The target is bacterial 50S ribosomal protein L17, a component of the large ribosomal subunit. Its sequence is: MRHRVRKNLHFKKKDVDHRNSMLRSLMTSLFTHKSLMTTEKRAEAVTPFVDTLINVANAVTNEQDKMNAIRRAGEYLFTKESSIALFEQVAPKYKGQSSGFTRITPIKYRTGDNAKLVKLELF

The starting design is a 64-residue minibinder: HRKLSEREFRAQRPRLKRMVRAVLAEMPGRRFTKEAIRRVMASGLMTASQLIEVLFEVFMEDEQ

Predicted structure:
Amino acid sequence: MRHRVRKNLHFKKKDVDHRNSMLRSLMTSLFTHKSLMTTEKRAEAVTPFVDTLINVANAVTNEQDKMNAIRRAGEYLFTKESSIALFEQVAPKYKGQSSGFTRITPIKYRTGDNAKLVKLELF
Amino acid sequence: HRKLSEREFRAQRPRLKRMVRAVLAEMPGRRFTKEAIRRVMASGLMTASQLIEVLFEVFMEDEQ
């Protein structure tokens, strides 16, 4: 029993790390490229958080706070470029909006696994 | 305005995460509005950097 507990904790951590890595990669790509193709489930999982980050970036009024925030976000995103893009390219575009920063457009269903493929974009 | 020091932030992080989770649970679409963000930041409890850290950790811990 004790050996199973150690194995279960290890596997559970790896599964969480894999999921987190996928979501971080998705956000990194979105902020860098502004558009990508993914499954509907993944797009829906990340969209509320993307909107929240855009709103936080637009709430920053102090340059020191902005630079610190860019650095902190860069610890979670895979590239410094994507973090800079969030604060300097993405967020300023939407200062006049309260919502509607992303669009999910159906593309097709993938054969075999019934996954709905969608275009996720900042528009 | 008064912001938490890094030591105070680390000590209060579990409380701040619970607060963020509670607010998100009440939000349509599980996202902070511009107004909610402004109110949190105007309270002086967290810098933008600290808020981003809490939000990322909540998202990564609670993502289904």

The site is largely helical. Target Phe49, Leu53, Val56 and Tyr76 form a hydrophobic surface, bordered by polar and charged residues including Arg19, Asp51, Asn55 and Arg72. The binder meets it mainly through helices 2 and 3 and adjoining loops. All structures and binding outcomes here are computed predictions, not experimental measurements.

## Trial 1: Ser49 and Leu55

Changing serine 49 to arginine and leucine 55 to valine, both in helix 3, is predicted to impair binding. Arg49 brings a positive charge near target Arg72, while the shorter Val55 loses target Phe49. Repulsion, lost packing or both may be responsible. The starting design remains the current lead.

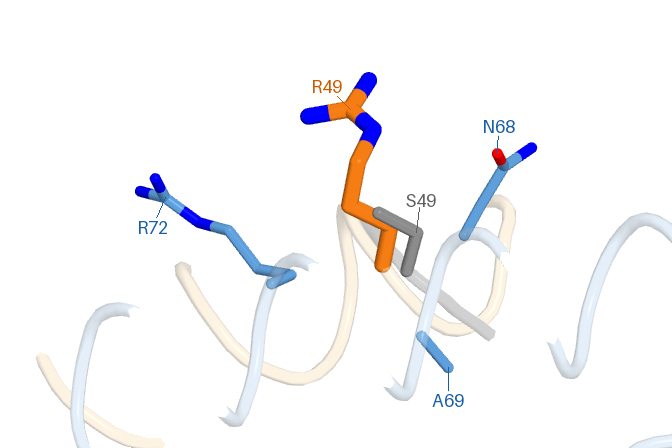
Serine 49 to arginine near target Asn68, Ala69 and Arg72, with the old side chain gray, the new one orange and target residues blue. The close-ups each come from a single predicted structure, whose polar contacts are dashed; only those that persist from model to model count as bonds in the text.

## Trial 2: Lys3 and Thr33

Two loop edits, lysine 3 to arginine and threonine 33 to arginine, leave predicted binding about the same. The pose shifts, and Arg33 replaces binder Arg31 in a salt bridge with target Asp51, while position 3 loses its bridge to target Asp65. Neither edit is kept.

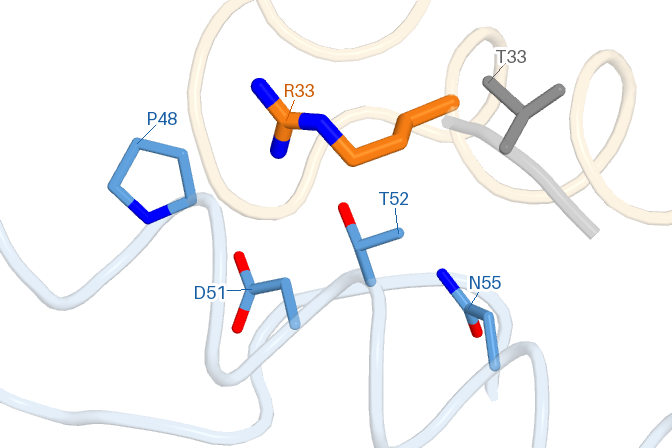
Threonine 33 to arginine near target Asp51, Thr52 and Asn55.

## Trial 3: Ser49 and Glu63

With serine 49 to alanine and glutamate 63 to phenylalanine, the design outperforms the current lead in silico. Ala49 retains target Asn68 and adds packing against Arg72. Near the binder's C-terminus, Phe63 keeps target Leu23 and adds packing against Arg19 and Ala45. Greater nonpolar coverage plausibly helps, although the edits' contributions cannot be separated. Both are carried forward.

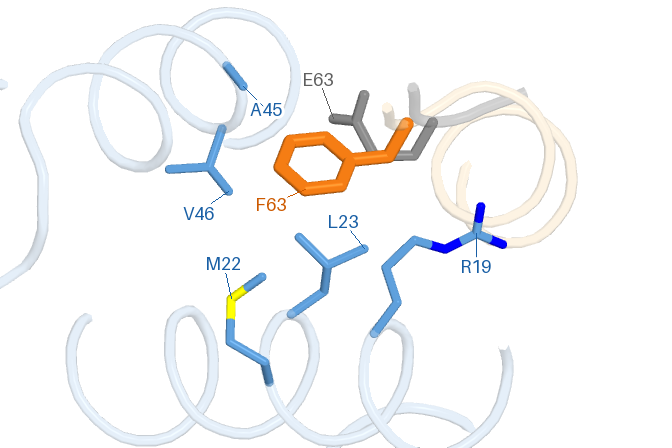
Glutamate 63 to phenylalanine near target Arg19, Leu23 and Ala45.

## Trial 4: Thr33 and Glu61

Together, threonine 33 to serine and glutamate 61 to aspartate are predicted to improve binding. Position 33 still only grazes target Asn55, and position 61, in helix 3, has no stable partner before or after. These contacts do not explain the gain. Both edits join the current lead.

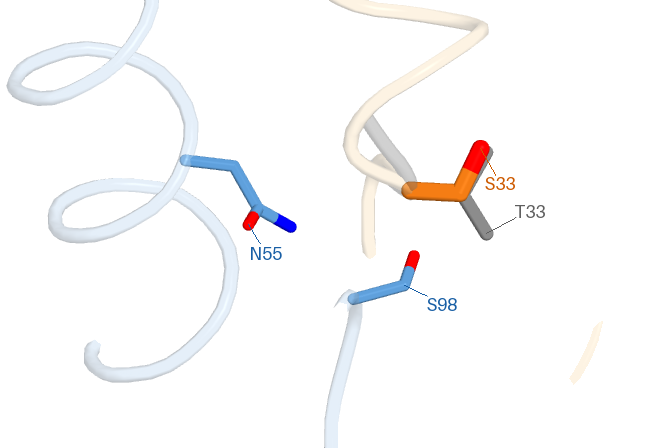
Threonine 33 to serine near target Asn55 and Ser98.

## Trial 5: Phe56

Changing phenylalanine 56 to isoleucine in helix 3 is predicted to diminish binding sharply. The ring reaches target Phe49, Leu53, Ala73, Tyr76 and Leu77, whereas isoleucine retains only Phe49 and Tyr76. Binder Glu57 also loses its hydrogen bond to target Tyr76. The smaller, branched side chain probably underfills this pocket, and Phe56 stays.

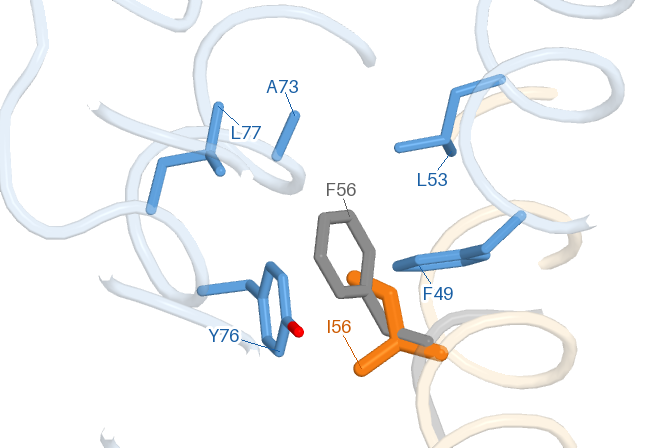
Phenylalanine 56 to isoleucine among target Phe49, Leu53, Ala73, Tyr76 and Leu77.

## Trial 6: Glu6 and Arg13

In helix 1, glutamate 6 to aspartate and arginine 13 to valine make little difference to predicted binding. A salt bridge to target Arg72 and a glancing contact with Tyr76 disappear. A new bridge between binder Glu57 and target Arg19 may compensate. The current lead stands.

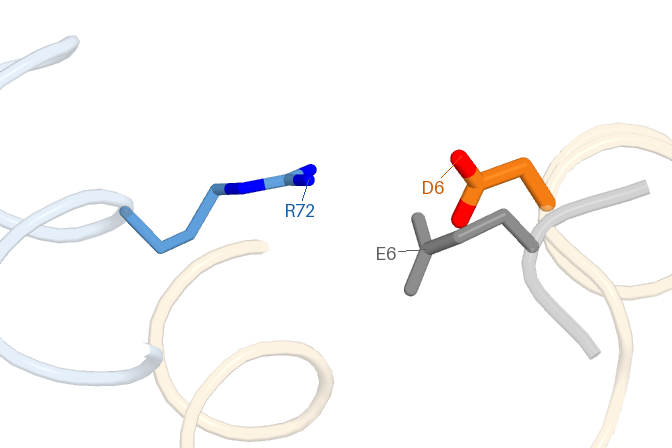
Glutamate 6 to aspartate near target Arg72.

## Trial 7: Met60

Changing methionine 60 to histidine in helix 3 is predicted to impair binding severely. Methionine lies against target Asn20, Leu23, Arg24 and Tyr76; histidine, in a different pose, hydrogen-bonds to the target backbone at Gly74 and Leu77. A rigid, polar ring seems a poor substitute for the flexible, nonpolar chain, and the edit is dropped.

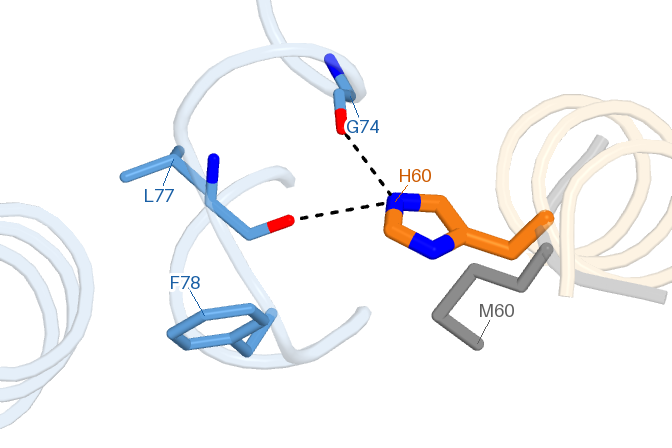
Methionine 60 to histidine near target Gly74, Leu77 and Phe78, with the old binder overlaid on the new pose.

## Trial 8: Phe32

The loop edit phenylalanine 32 to leucine is predicted to boost binding. Both residues touch target Thr52 and make backbone hydrogen bonds to Thr52 and Asn55. Nearby, binder Lys34 trades target Ser98 for Asn58 and Ala59, and binder Ile37 also gains Ala59, so leucine may let helix 2 settle more closely. Leu32 is kept.

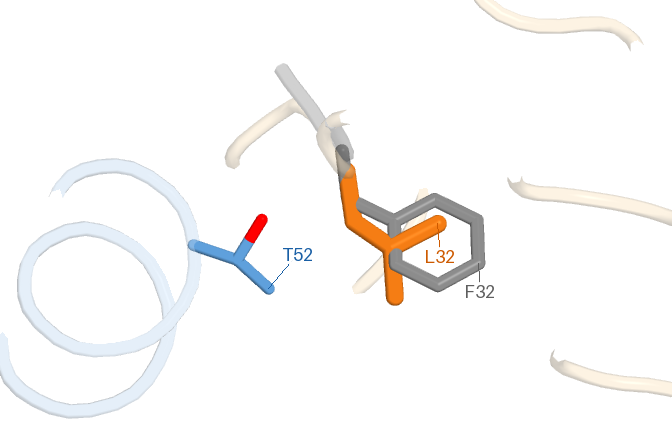
Phenylalanine 32 to leucine beside target Thr52.

## Trial 9: Ile37

With isoleucine 37 to valine in helix 2, the design outperforms the current lead in silico. Valine keeps target Asn55 and Val56 but loses Ala59, while binder Leu51 gains target Val56. Removing one carbon may allow a closer fit nearby. Val37 is carried forward.

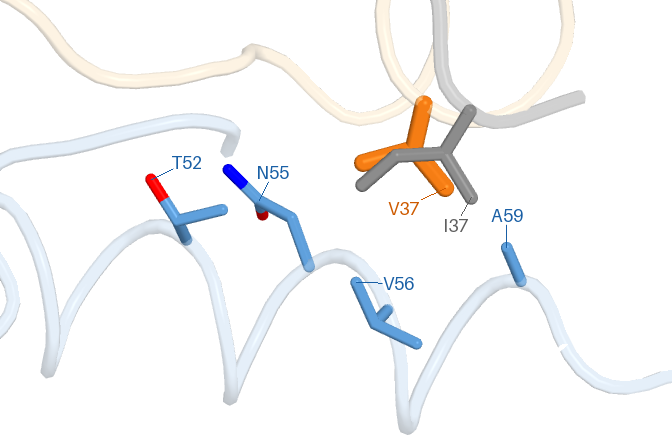
Isoleucine 37 to valine near target Asn55, Val56 and Ala59.

## Trial 10: Gln50 and Asp61

In helix 3, glutamine 50 to alanine and aspartate 61 to glutamate leave predicted binding essentially unchanged. Position 50 only brushes target Arg72 either way. Position 61 loses the salt bridge that aspartate now makes with target Arg19, perhaps offset by a backbone hydrogen bond between binder Phe63 and target Asn20. Neither edit is retained.

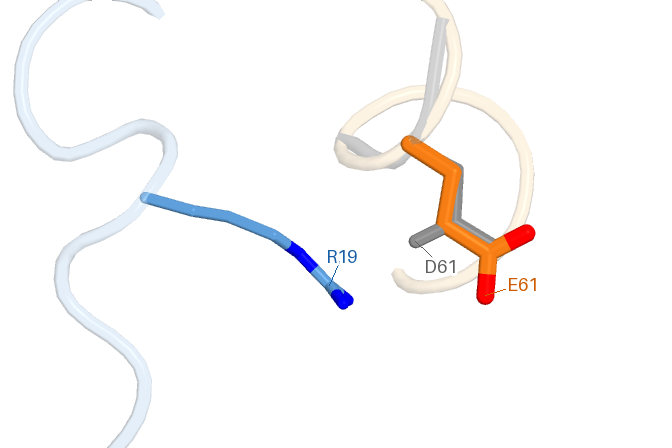
Aspartate 61 to glutamate near target Arg19.

## Trial 11: Leu32 and Glu57

Combining leucine 32 to arginine with glutamate 57 to histidine is predicted to diminish binding greatly. Arg32 loses target Thr52 and Asn55, and neighboring binder Arg31 loses target Pro48 and Asp51. In helix 3, His57 preserves the hydrogen bond to target Tyr76 but not the salt bridge to Arg19. Either disruption could matter, and both edits are discarded.

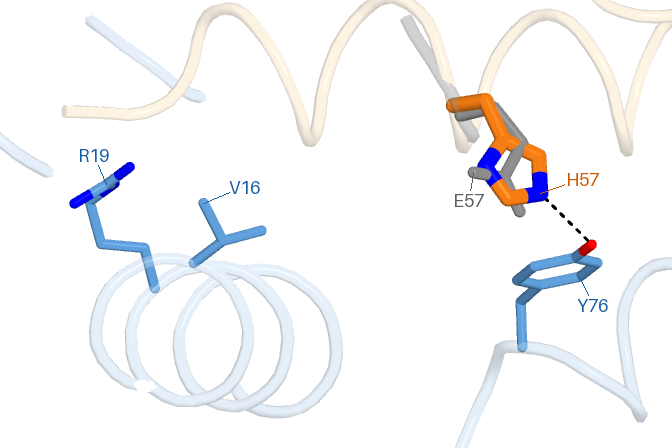
Glutamate 57 to histidine near target Val16, Arg19 and Tyr76.

## Trial 12: Arg31 and Leu32

The variant with arginine 31 to glycine and leucine 32 to isoleucine underperforms the current lead by a wide margin in silico. Ile32 preserves leucine's contacts, but glycine gives up packing against target Pro48 and the salt bridge to Asp51. That loss, or altered loop flexibility, could explain the result, though neither edit is tested alone. Neither is kept.

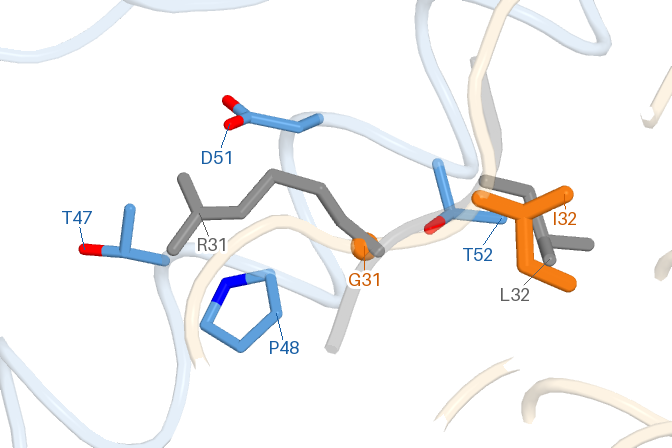
Arginine 31 to glycine and leucine 32 to isoleucine near target Pro48, Asp51 and Thr52.

## Trial 13: Leu32 and Phe56

Pairing leucine 32 to alanine with phenylalanine 56 to leucine is predicted to impair binding strongly. Ala32 has no stable contact, and binder Arg31 loses target Asp51. Leu56 gains target Met27 but loses Phe49 and Leu77. Both loop and helix appear less well seated, and the current lead holds.

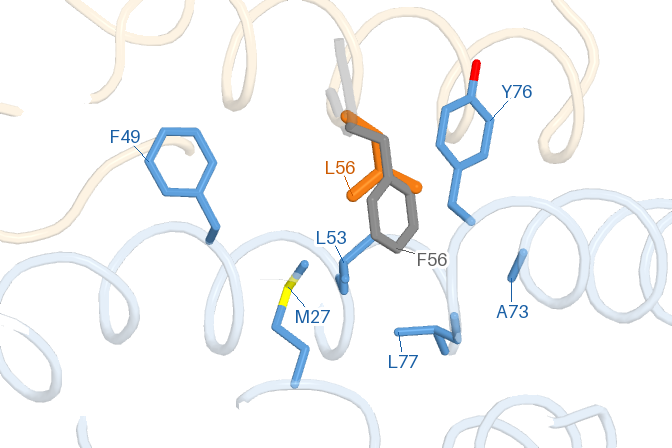
Phenylalanine 56 to leucine among target Met27, Phe49, Leu53, Tyr76 and Leu77.

## Trial 14: Ala49 and Phe56

With alanine 49 to glycine and phenylalanine 56 to isoleucine, the design underperforms in silico. Glycine loses packing against target Asn68 and Arg72 and may loosen helix 3. Ile56 again reaches only target Phe49 and Tyr76, consistent with an underfilled pocket. The edits are dropped.

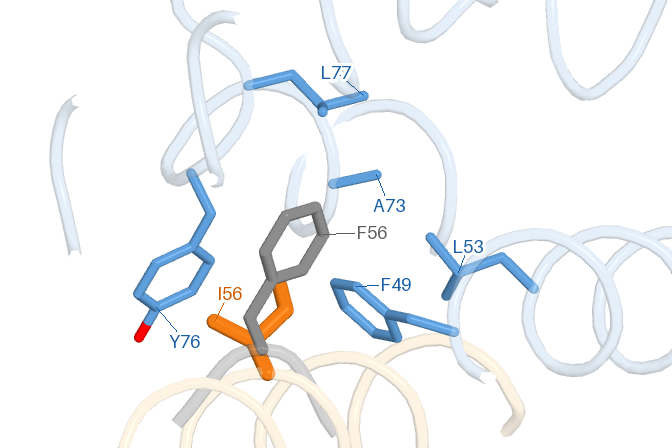
Phenylalanine 56 to isoleucine near target Phe49, Leu53, Tyr76 and Leu77.

## Trial 15: Phe56

On its own, phenylalanine 56 to serine is predicted to diminish binding steeply. The pose shifts, and serine touches target Lys80 instead of Phe49, Leu53, Tyr76 and Leu77. A small polar group presumably cannot anchor the helix in this hydrophobic pocket. Phe56 remains.

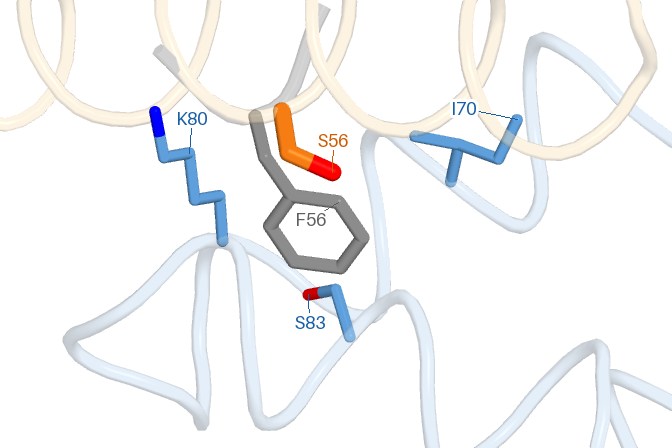
Phenylalanine 56 to serine near target Ile70, Lys80 and Ser83, with the old binder overlaid on the new pose.

## Trial 16: Lys34 and Met60

Changing lysine 34 to glutamate in helix 2 and methionine 60 to aspartate is predicted to impair binding severely. In a different pose, position 34 leaves target Asn58, Ala59 and Lys95 for Asp51 and Thr52. Asp60 exchanges methionine's broad packing for a salt bridge with target Arg19. The new contacts apparently cannot replace the old, and neither edit is kept.

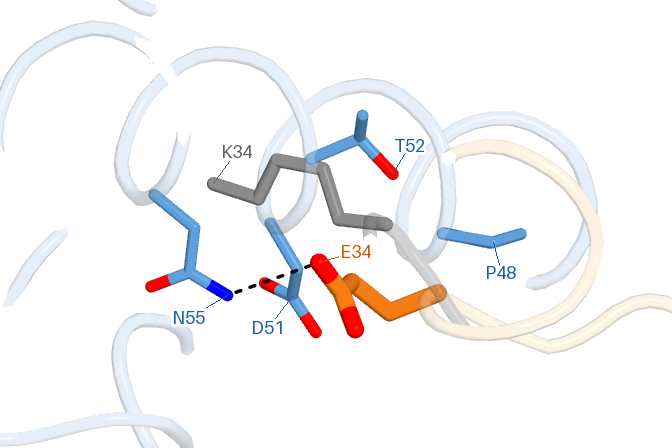
Lysine 34 to glutamate near target Asp51, Thr52 and Asn55, with the old binder overlaid on the new pose.

## Trial 17: Ala49

The single edit alanine 49 to tryptophan greatly underperforms in silico. Tryptophan keeps target Asn68 and Arg72 and adds Ala69, so its contacts alone do not explain the drop. Its bulk may disturb the fit, as binder Lys34 also loses target Asn58. Ala49 stays.

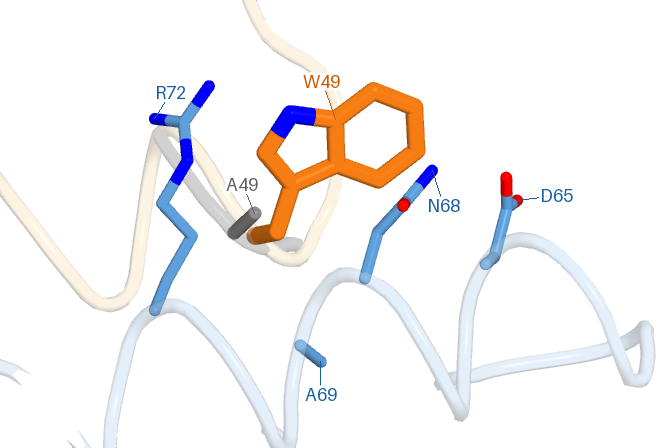
Alanine 49 to tryptophan near target Asn68, Ala69 and Arg72.

## Trial 18: Arg13 and Ser33

Together, arginine 13 to tyrosine and serine 33 to leucine are predicted to diminish binding sharply. Position 13 loses its faint contact with target Tyr76. Leu33 settles against target Pro48, while binder Arg31 loses both Pro48 and Asp51. Unlike arginine in trial 2, leucine offers no replacement salt bridge, which may contribute. Both edits are discarded.

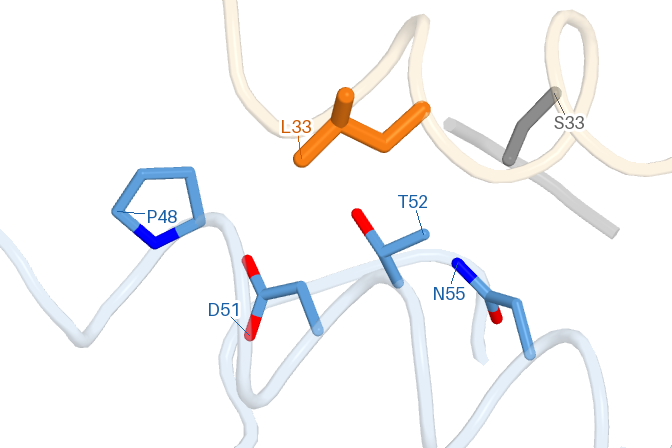
Serine 33 to leucine near target Pro48, Asp51, Thr52 and Asn55.

## The overall best design

The design from trial 9 ranks highest and far outperforms the start in silico. It carries Leu32, Ser33, Val37, Ala49, Asp61 and Phe63: HRKLSEREFRAQRPRLKRMVRAVLAEMPGRRLSKEAVRRVMASGLMTAAQLIEVLFEVFMDDFQ

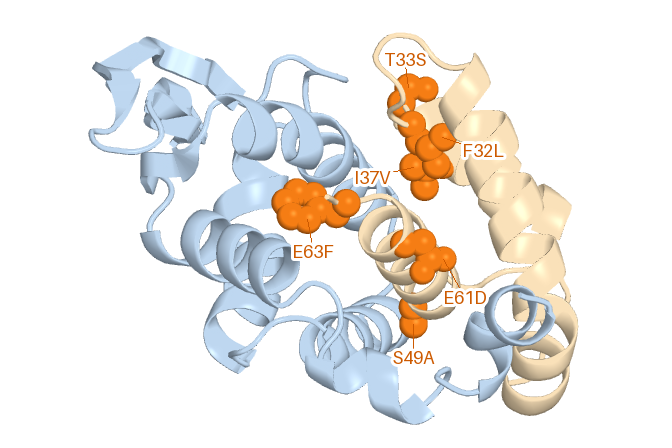
The final complex, with the target pale blue, the binder pale orange and side chains that differ from the start as orange spheres.

The predictions favor a hydrophobic face on binder helix 3. It needs an aromatic Phe56 against target Phe49, Leu53, Tyr76 and Leu77, and a flexible, nonpolar Met60 beside target Leu23. Binder Ile52, Leu55 and Phe63 extend this face, with a small alanine at position 49.

Around it, the predictions favor complementary charges, with binder Arg31 facing target Asp51, binder Glu53 facing target Arg72, and binder Glu57 facing target Arg19. They also prefer leucine at binder position 32 and valine at 37. They argue against smaller side chains at 56, polar ones at 60, bulky ones at 49, and loop edits that leave target Asp51 without a positive partner.